Mutational analysis of a nanobody against a filarial CULT domain protein

The target is a CULT domain-containing protein from Filarioidea, the filarial nematodes. Its modelled site combines several loops with strands rich in aromatic residues.

Target sequence: MLVGGARSGSWSGSRAKGGDVVSSNILIDIQVYHRYMYLLWLMCYVVLTVPAGSMTLLCRNCGHSIVKGSALTNEKSAKAIRSYNMSILGRNQLVQVFENAVPEKFDVITASTAELELTGKSHIADTWWPNYEWTVCICPRCGFHLGWSFQSGNIQAKVHKSFVGLVLDYLISEGYVNVMTWVPQFGDG

Starting nanobody sequence: QVQLQESGGGLVQAGGSLRLSCAASGNLSRYRAVGWYRQAPGKEREFVASISALRKTNYADSVKGRFTISRDNAKNTVYLQMNSLKPEDTAVYYCAVTDPGAMGGEGELAYWGQGTQVTVSS

The two are predicted to dock like this:
């Protein structure tokens, strides 16, 4: 998480019998059954969670996960030279177009948080969102420029607001990738 | 820190062609835009062409259809192929690596080469 302010249960079998009568074949069969059920559960879990759970935009350069659809926002800016709406991860999102000094145009979407690395200093000059300082953000895996972090520095308000702007052309949906190939993903231990 | 060196300039007759090269001595950074700019005597420096890390190109109207920018990331080099040259293309040509996050403003662009003279005679 690079954006501040804007800031989180296995089963095993057991013996089912009392008394002194023990059959090693019965115990072996019960343990084999529980191993199969655990392995089947893992395979089901992996298959179900990978294809069903992906609502994420990825870095187009390396495939690193950058932002979940639930974090997408619609932060309007009067500095946009034009804008349009687009369905992104099933959400109606405002896409705003800006031009830098090169010149180069960027189709930008916004999010409350994203998996980005900030690089360099924050700047206020020529900001695309008035009263927000901007800091360049790169993919934490491959270093590709993906957008900017914006942070309100208003001295009169004690409330800090931050969000990120992401270059739409530099992202690709995880759903598009998953349709092409199955990819296992694990989150915790 | 990136150091840039242009080459390939020279004297050419109108209608001729030249290919400029911009070699970087440091990592040309896959996330930076690279551009060509030119400055004729007594004029302000003007944009010619740019290419992004994803090879998206942009051209000034005055050179569209005649100039082609390309990049070879393995060689850390950007090229400007200039065809159908005109006397008004006479200038010192500079390459620059620009910070793609720079939103605008004076004097904020990144690193510049030394320049290479292109002279187009009639």
């Amino acid at each position: 998480m690079l954006v501040g302010g804007a800031r989180s249960g296995s089963w095993s079998g057991s013996r089912a019998k009392g008394g002194d009568v023990v059959s090693s074949n019965i115990l072996i069969d019960i343990q084999v059954y529980h191993r199969y059920m655990y392995l089947l559960w893992l395979m089901c879990y992996v298959v179900l969670t990978v294809p069903a759970g992906s609502m994420t935009l990825l870095c187009r350069n390396c495939g690193h996960s950058i932002v979940k659809g639930s974090a997408l926002t619609n932060e309007k800016s009067a500095k946009a030279i034009r804008s349009y709406n687009m369905s992104i991860l099933g959400r109606n999102q405002l896409v705003q177009v800006f031009e830098n000094a090169v010149p180069e145009k960027f189709d930008v979407i916004t999010a409350s948080t994203a998996e980005l690395e900030l690089t360099g200093k924050s700047h206020i000059a020529d900001t695309w969102w008035p009263n927000y300082e901007w800091t360049v953000c790169i993919c934490p895996r491959c270093g590709f420029h993906l957008g900017w972090s914006f942070q309100s520095g208003n001295i009169q308000a004690k409330v800090h607001k931050s969000f990120v702007g992401l270059v739409l052309d530099y992202l690709i949906s995880e759903g598009y990738v998953n349709v092409m190939t199955w990819v296992p993903q694990f989150g915790d231990g | 820190q990136v150091q840039l060196q242009e080459s390939g300039g020279g004297l050419v007759q109108a209608g001729g062609s030249l290919r400029l090269s911009c070699a970087a001595s440091g990592n040309l950074s896959r996330y930076r835009a690279v551009g060509w700019y030119r400055q004729a005597p007594g004029k302000e420096r003007e944009f010619v062409a740019s290419i992004s890390a994803l090879r998206k190109t942009n051209y000034a109207d005055s050179v569209k259809g005649r100039f082609t920018i390309s990049r070879d990331n393995a060689k850390n080099t950007v090229y400007l192929q200039m065809n159908s040259l005109k006397p008004e293309d006479t200038a010192v040509y500079y390459c620059a690596v620009t910070d793609p996050g720079a939103m605008g403003g004076e004097g904020e662009l990144a690193y510049w080469g030394q320049g290479t003279q292109v002279t187009v005679s009639s």

Residues are numbered sequentially along each chain, not by an antibody scheme. All structures and effects described here are computed predictions rather than measurements.

In the starting complex, binder M103 in CDR3 lies against target W128, W134, W148 and F150 and the adjoining D126 and T127. Binder Y31 in CDR1 and A53 and L54 in CDR2 gather around target F144, while framework residues Y37 and F47 meet the target loop at V102 and P103. Each step mutates the template, meaning the best design up to that point.

The first step, M103R, is predicted to destabilize the complex. The variant cannot be placed reliably, so its contacts are unknown. Methionine is flexible and nonpolar, and burying a charge in its place among the target's aromatic rings is probably costly.

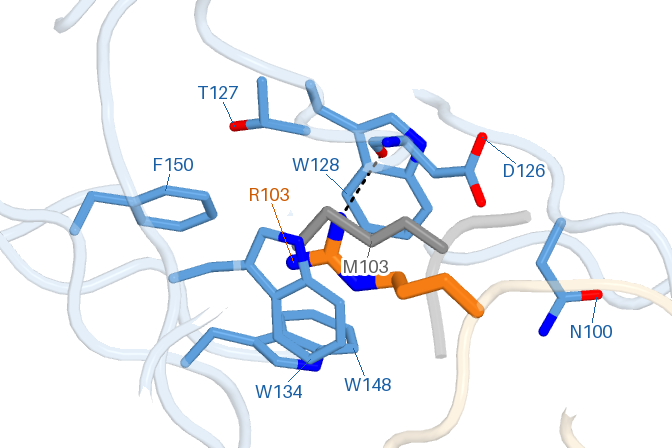
M103R near target W128, W134, W148 and F150, with the old side chain in gray, the new one in orange and target residues in blue. In every panel, a dashed line is a polar contact in that particular model; the text goes by what most predictions agree on, which may be fewer bonds.

A53K is predicted to be harmless, but offers no gain and is not kept. It replaces a small side chain resting on target F144 with a long, charged one. The resulting pose is too uncertain to show how the lysine is accommodated.

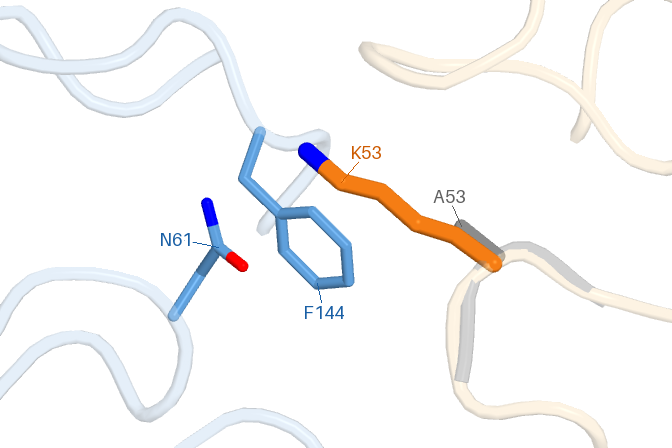
A53K laid onto the earlier design's pose, with target N61 and F144.

At the same position, A53P is expected to enhance affinity, and this variant becomes the template. Proline contacts target F144 as alanine does, while binder Y31 loses its contact with target G143. These contacts do not explain the gain, although proline may stiffen CDR2 in a useful conformation.

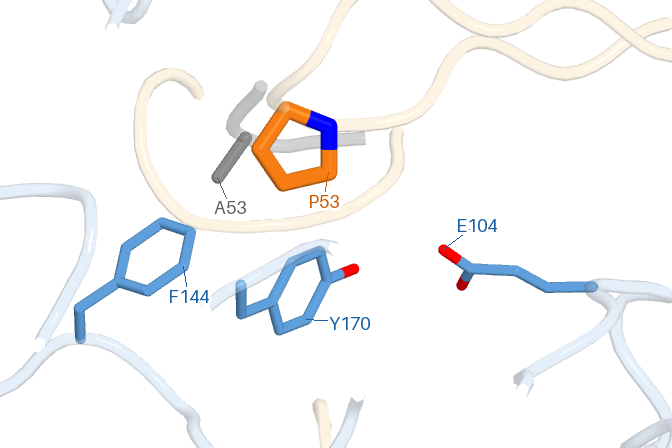
A53P with target E104, F144 and Y170.

G105L, in CDR3, is predicted to stabilize the complex greatly and is carried forward. The glycine backbone forms a hydrogen bond to target D126, whereas leucine lies against target A101 and V102. Binder M103 also gains a backbone-to-backbone hydrogen bond with target A101, and binder E108 a salt bridge with target K121. Binder P53 and T98 lose contact with target F144 and V102, respectively. Covering a nonpolar patch, together with the rearrangement that accompanies it, apparently outweighs the losses.

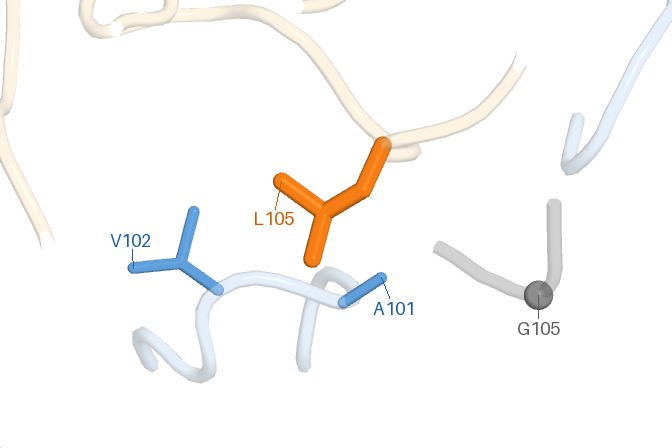
G105L with target A101 and V102, the old binder laid onto the new pose.

The M103D variant is expected to be a much weaker binder, and its position on the target is unresolved. Aspartate is short and negatively charged, so it would probably fill the aromatic pocket poorly, give up favorable contact with water and sit near the like charge of target D126.

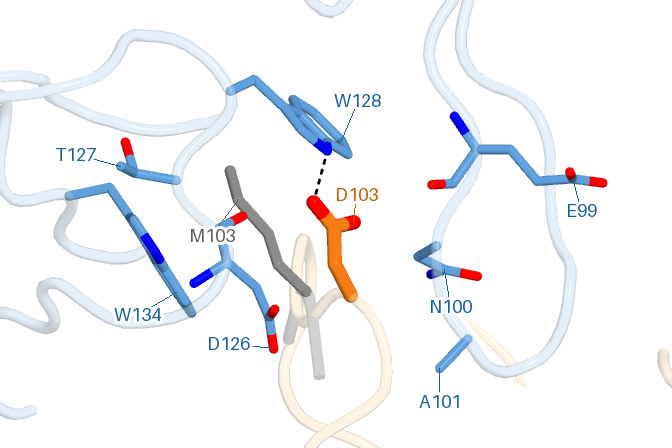
M103D with target residues including A101, D126, W128 and W134.

M103F is predicted to be harmful as well. Phenylalanine touches the same pocket residues as methionine and keeps the backbone hydrogen bond to target A101, and binder S50 gains a hydrogen bond to the backbone of target P103. The contacts alone do not account for the decline. A rigid ring may fit among the target's tryptophans less comfortably than a flexible chain, and the template retains methionine.

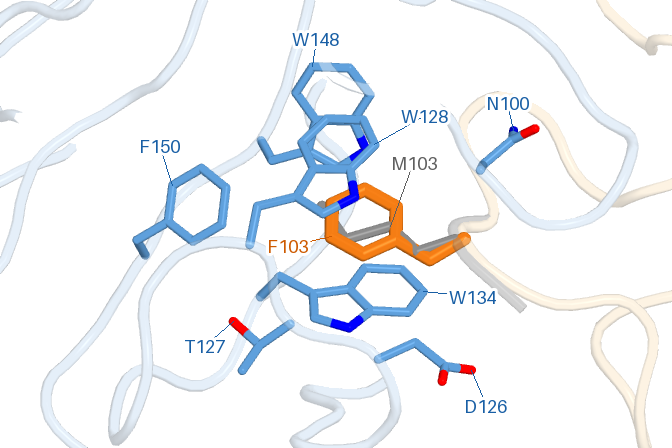
M103F with target W128, W134, W148 and F150.

The double mutation L54R/D99N is predicted to be helpful, and both changes enter the template. In CDR2, leucine at this stage touches only target F144, while arginine reaches both F144 and Y170. Its long chain and flat, charged tip are generally well suited to exposed aromatic rings. In CDR3, neither aspartate nor asparagine at position 99 makes a persistent target contact in this comparison. Because the mutations come together, the gain cannot be assigned to either one.

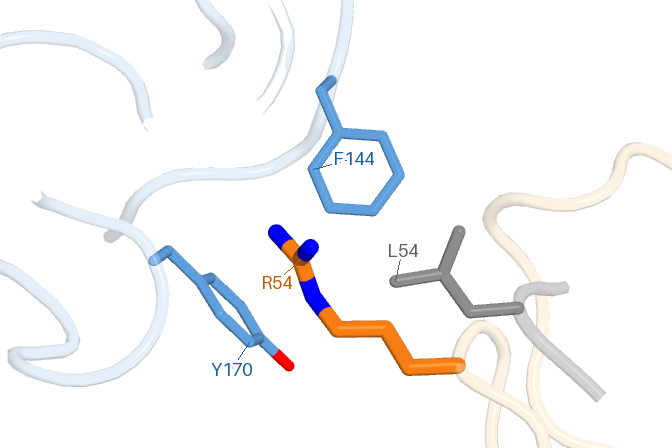
L54R with target F144 and Y170.

L105V is expected to reduce affinity sharply. Valine still touches target A101 but no longer reaches V102, and binder Y37 also loses its packing against that residue. Together with the earlier glycine comparison, this suggests that position 105 needs a nonpolar side chain long enough to span both target residues. Leucine stays.

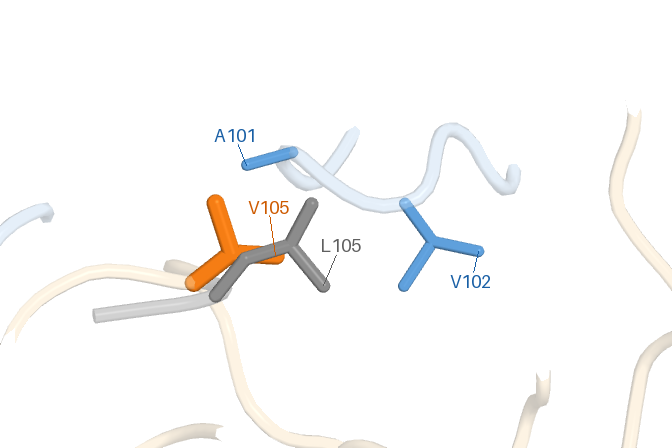
L105V with target A101 and V102.

With G101N, the complex is predicted to be destabilized. Asparagine keeps the backbone hydrogen bond to target W148 and adds packing and a hydrogen bond to target H145. Its binder neighbors also gain contacts, P100 with target N100 and E104, and A102 with target W134. However, binder Y31 and R54 both come away from target F144, and R54 from target Y170. The local gains appear to come at the expense of CDR1 and CDR2, and glycine is retained.

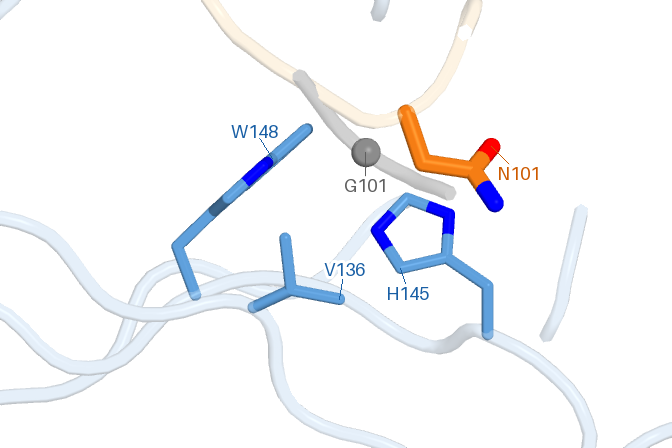
G101N with target V136, H145 and W148.

G104P is predicted to be very harmful. Glycine only grazes target A101 and D126, whereas proline lies against D126 and W134, so lost contact is not the explanation. Proline restricts the backbone and may strain the CDR3 segment that positions M103 and L105 on either side of it.

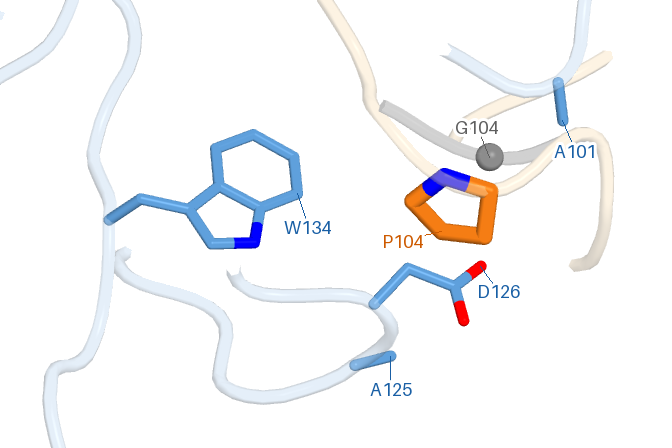
G104P with target A101, A125, D126 and W134.

In CDR1, Y31L is expected to leave affinity about unchanged, and tyrosine remains in the template. Leucine preserves the packing against target G143 and F144 but lacks the hydrogen bond to the backbone of target C142. Nonpolar coverage therefore seems to matter more here than that bond.

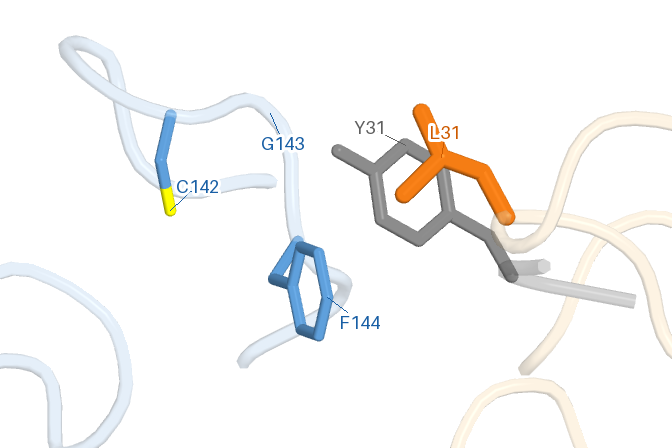
Y31L with target C142, G143 and F144.

E108W is predicted to destabilize the complex severely. Glutamate lies against target K121 and H123 and forms a salt bridge with the lysine, while tryptophan keeps only the histidine contact. Binder L105 also separates from target A101 and V102, and binder Y37 loses its packing on V102. A new hydrogen bond from the binder P100 backbone to target N100 does not compensate. Both the missing charge pair and the disruption caused by a bulky ring may contribute.

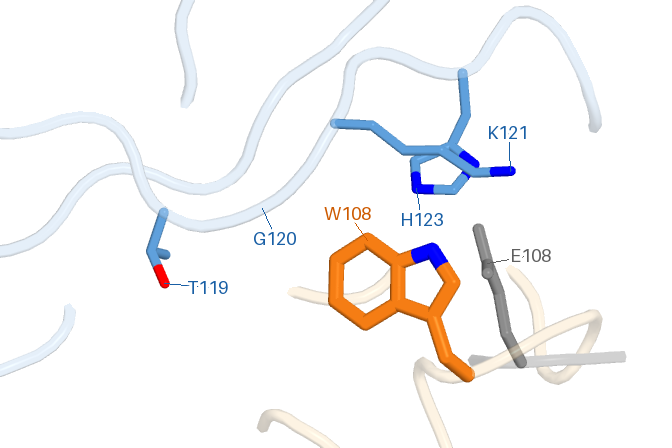
E108W with target T119, G120, K121 and H123.

The next step, M103Y, is expected to give a far weaker binder. No dependable model of its interface emerges, so the new contacts are unknown. Tyrosine adds a polar hydroxyl to the ring of phenylalanine and may be both too bulky and too polar for the target's aromatic pocket. The template keeps methionine.

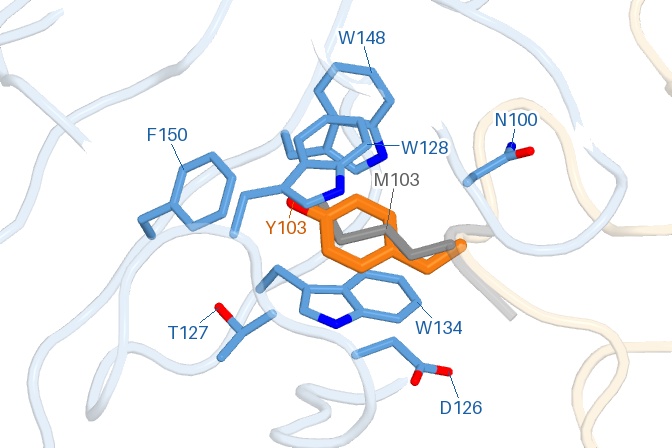
M103Y with target W128, W134, W148 and F150.

The CDR2 mutation S50F is predicted to be harmless, with no advantage over the template. Serine only brushes target V102 and P103, while phenylalanine rests against V102 and E104. Binder F47 loses its own contact with target V102, so the new ring may simply trade one contact for another. It is not adopted.

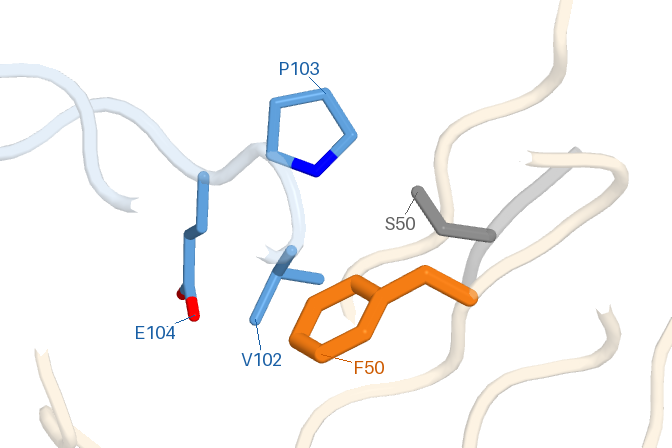
S50F with target V102, P103 and E104.

A33I is expected to make little difference to affinity and is also left out. Alanine has no lasting contact with the target, and isoleucine only just reaches target V102 and E104. Binder R54 meanwhile loses contact with target Y170. The added bulk in CDR1 appears tolerated without forming a useful surface.

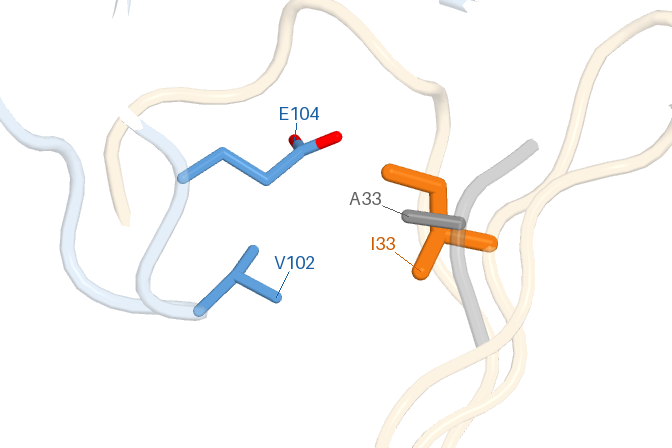
A33I with target V102 and E104.

The G104S variant is expected to bind about as well as the template, which keeps glycine. Serine contacts target A125 and D126 and forms a hydrogen bond to the latter. Against this, binder E106 comes close to the like charge of target D126, binder L105 loses target V102, and binder E108 loses target H123. These effects plausibly cancel. The contrast with proline suggests that position 104 tolerates a small residue that leaves the backbone flexible.

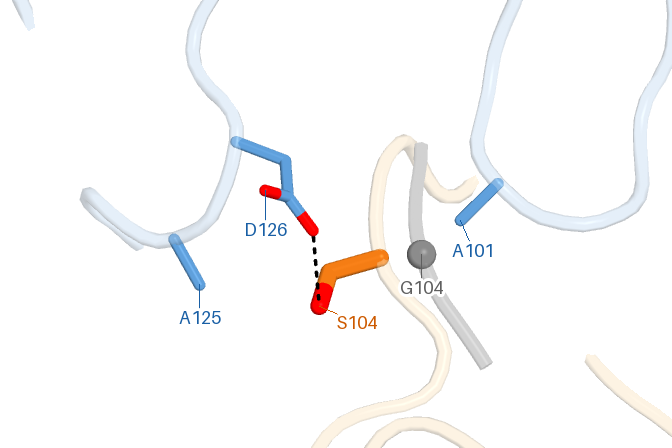
G104S with target A101, A125 and D126.

S52N, in CDR2, is predicted to stabilize the complex and joins the template. Serine makes only marginal contact with target E104, whereas asparagine forms a hydrogen bond to it. The longer side chain probably brings a donor within reach of the glutamate without disturbing the rest of the interface.

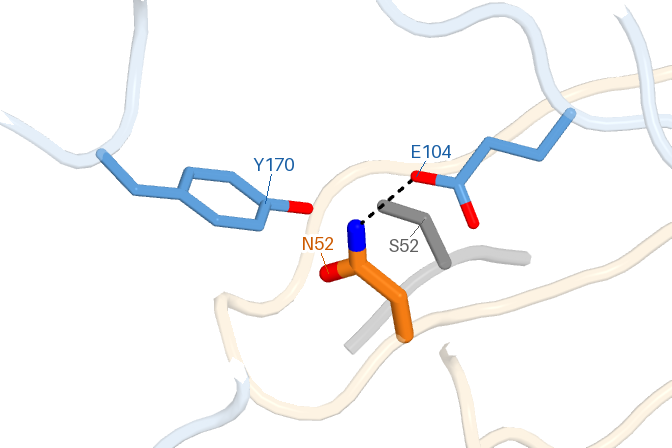
S52N with target E104 and Y170.

The best design overall carries S52N/A53P/L54R/D99N/G105L. It is expected to be a much stronger binder than the starting nanobody, and its interface is modelled with confidence. In this model, binder R54 also forms a hydrogen bond to the backbone of target H145, and binder N99 rests against target V136.

Final nanobody sequence: QVQLQESGGGLVQAGGSLRLSCAASGNLSRYRAVGWYRQAPGKEREFVASINPRRKTNYADSVKGRFTISRDNAKNTVYLQMNSLKPEDTAVYYCAVTNPGAMGLEGELAYWGQGTQVTVSS

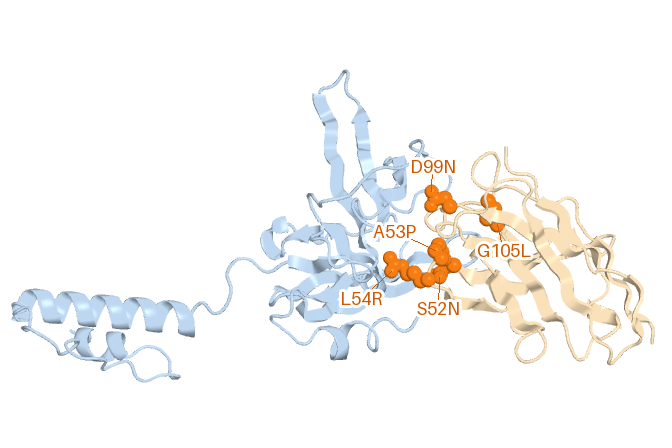
The whole final complex, with the target in pale blue, the binder in pale orange and side chains that differ from the start as orange spheres.

For this target, the predictions favor an interface anchored by CDR3. Binder position 103 is best served by flexible, nonpolar methionine in the pocket of target W128, W134, W148 and F150. Position 105 favors a hydrophobic side chain with the reach of leucine across target A101 and V102, beside binder Y37 and F47. Position 108 favors glutamate paired with target K121. Around this core, the models prefer a hydrogen bond donor at binder position 52 that reaches target E104, proline at 53, and tyrosine or leucine at 31 against target F144. Binder R54 and N99 are supported as a pair.

The predictions argue against charged or aromatic residues at binder position 103, a shorter side chain at 105, proline at 104, tryptophan at 108 and asparagine in place of glycine at 101. Extra bulk at 33 or 50 brings no predicted benefit, and any new contact has to be weighed against those it displaces elsewhere.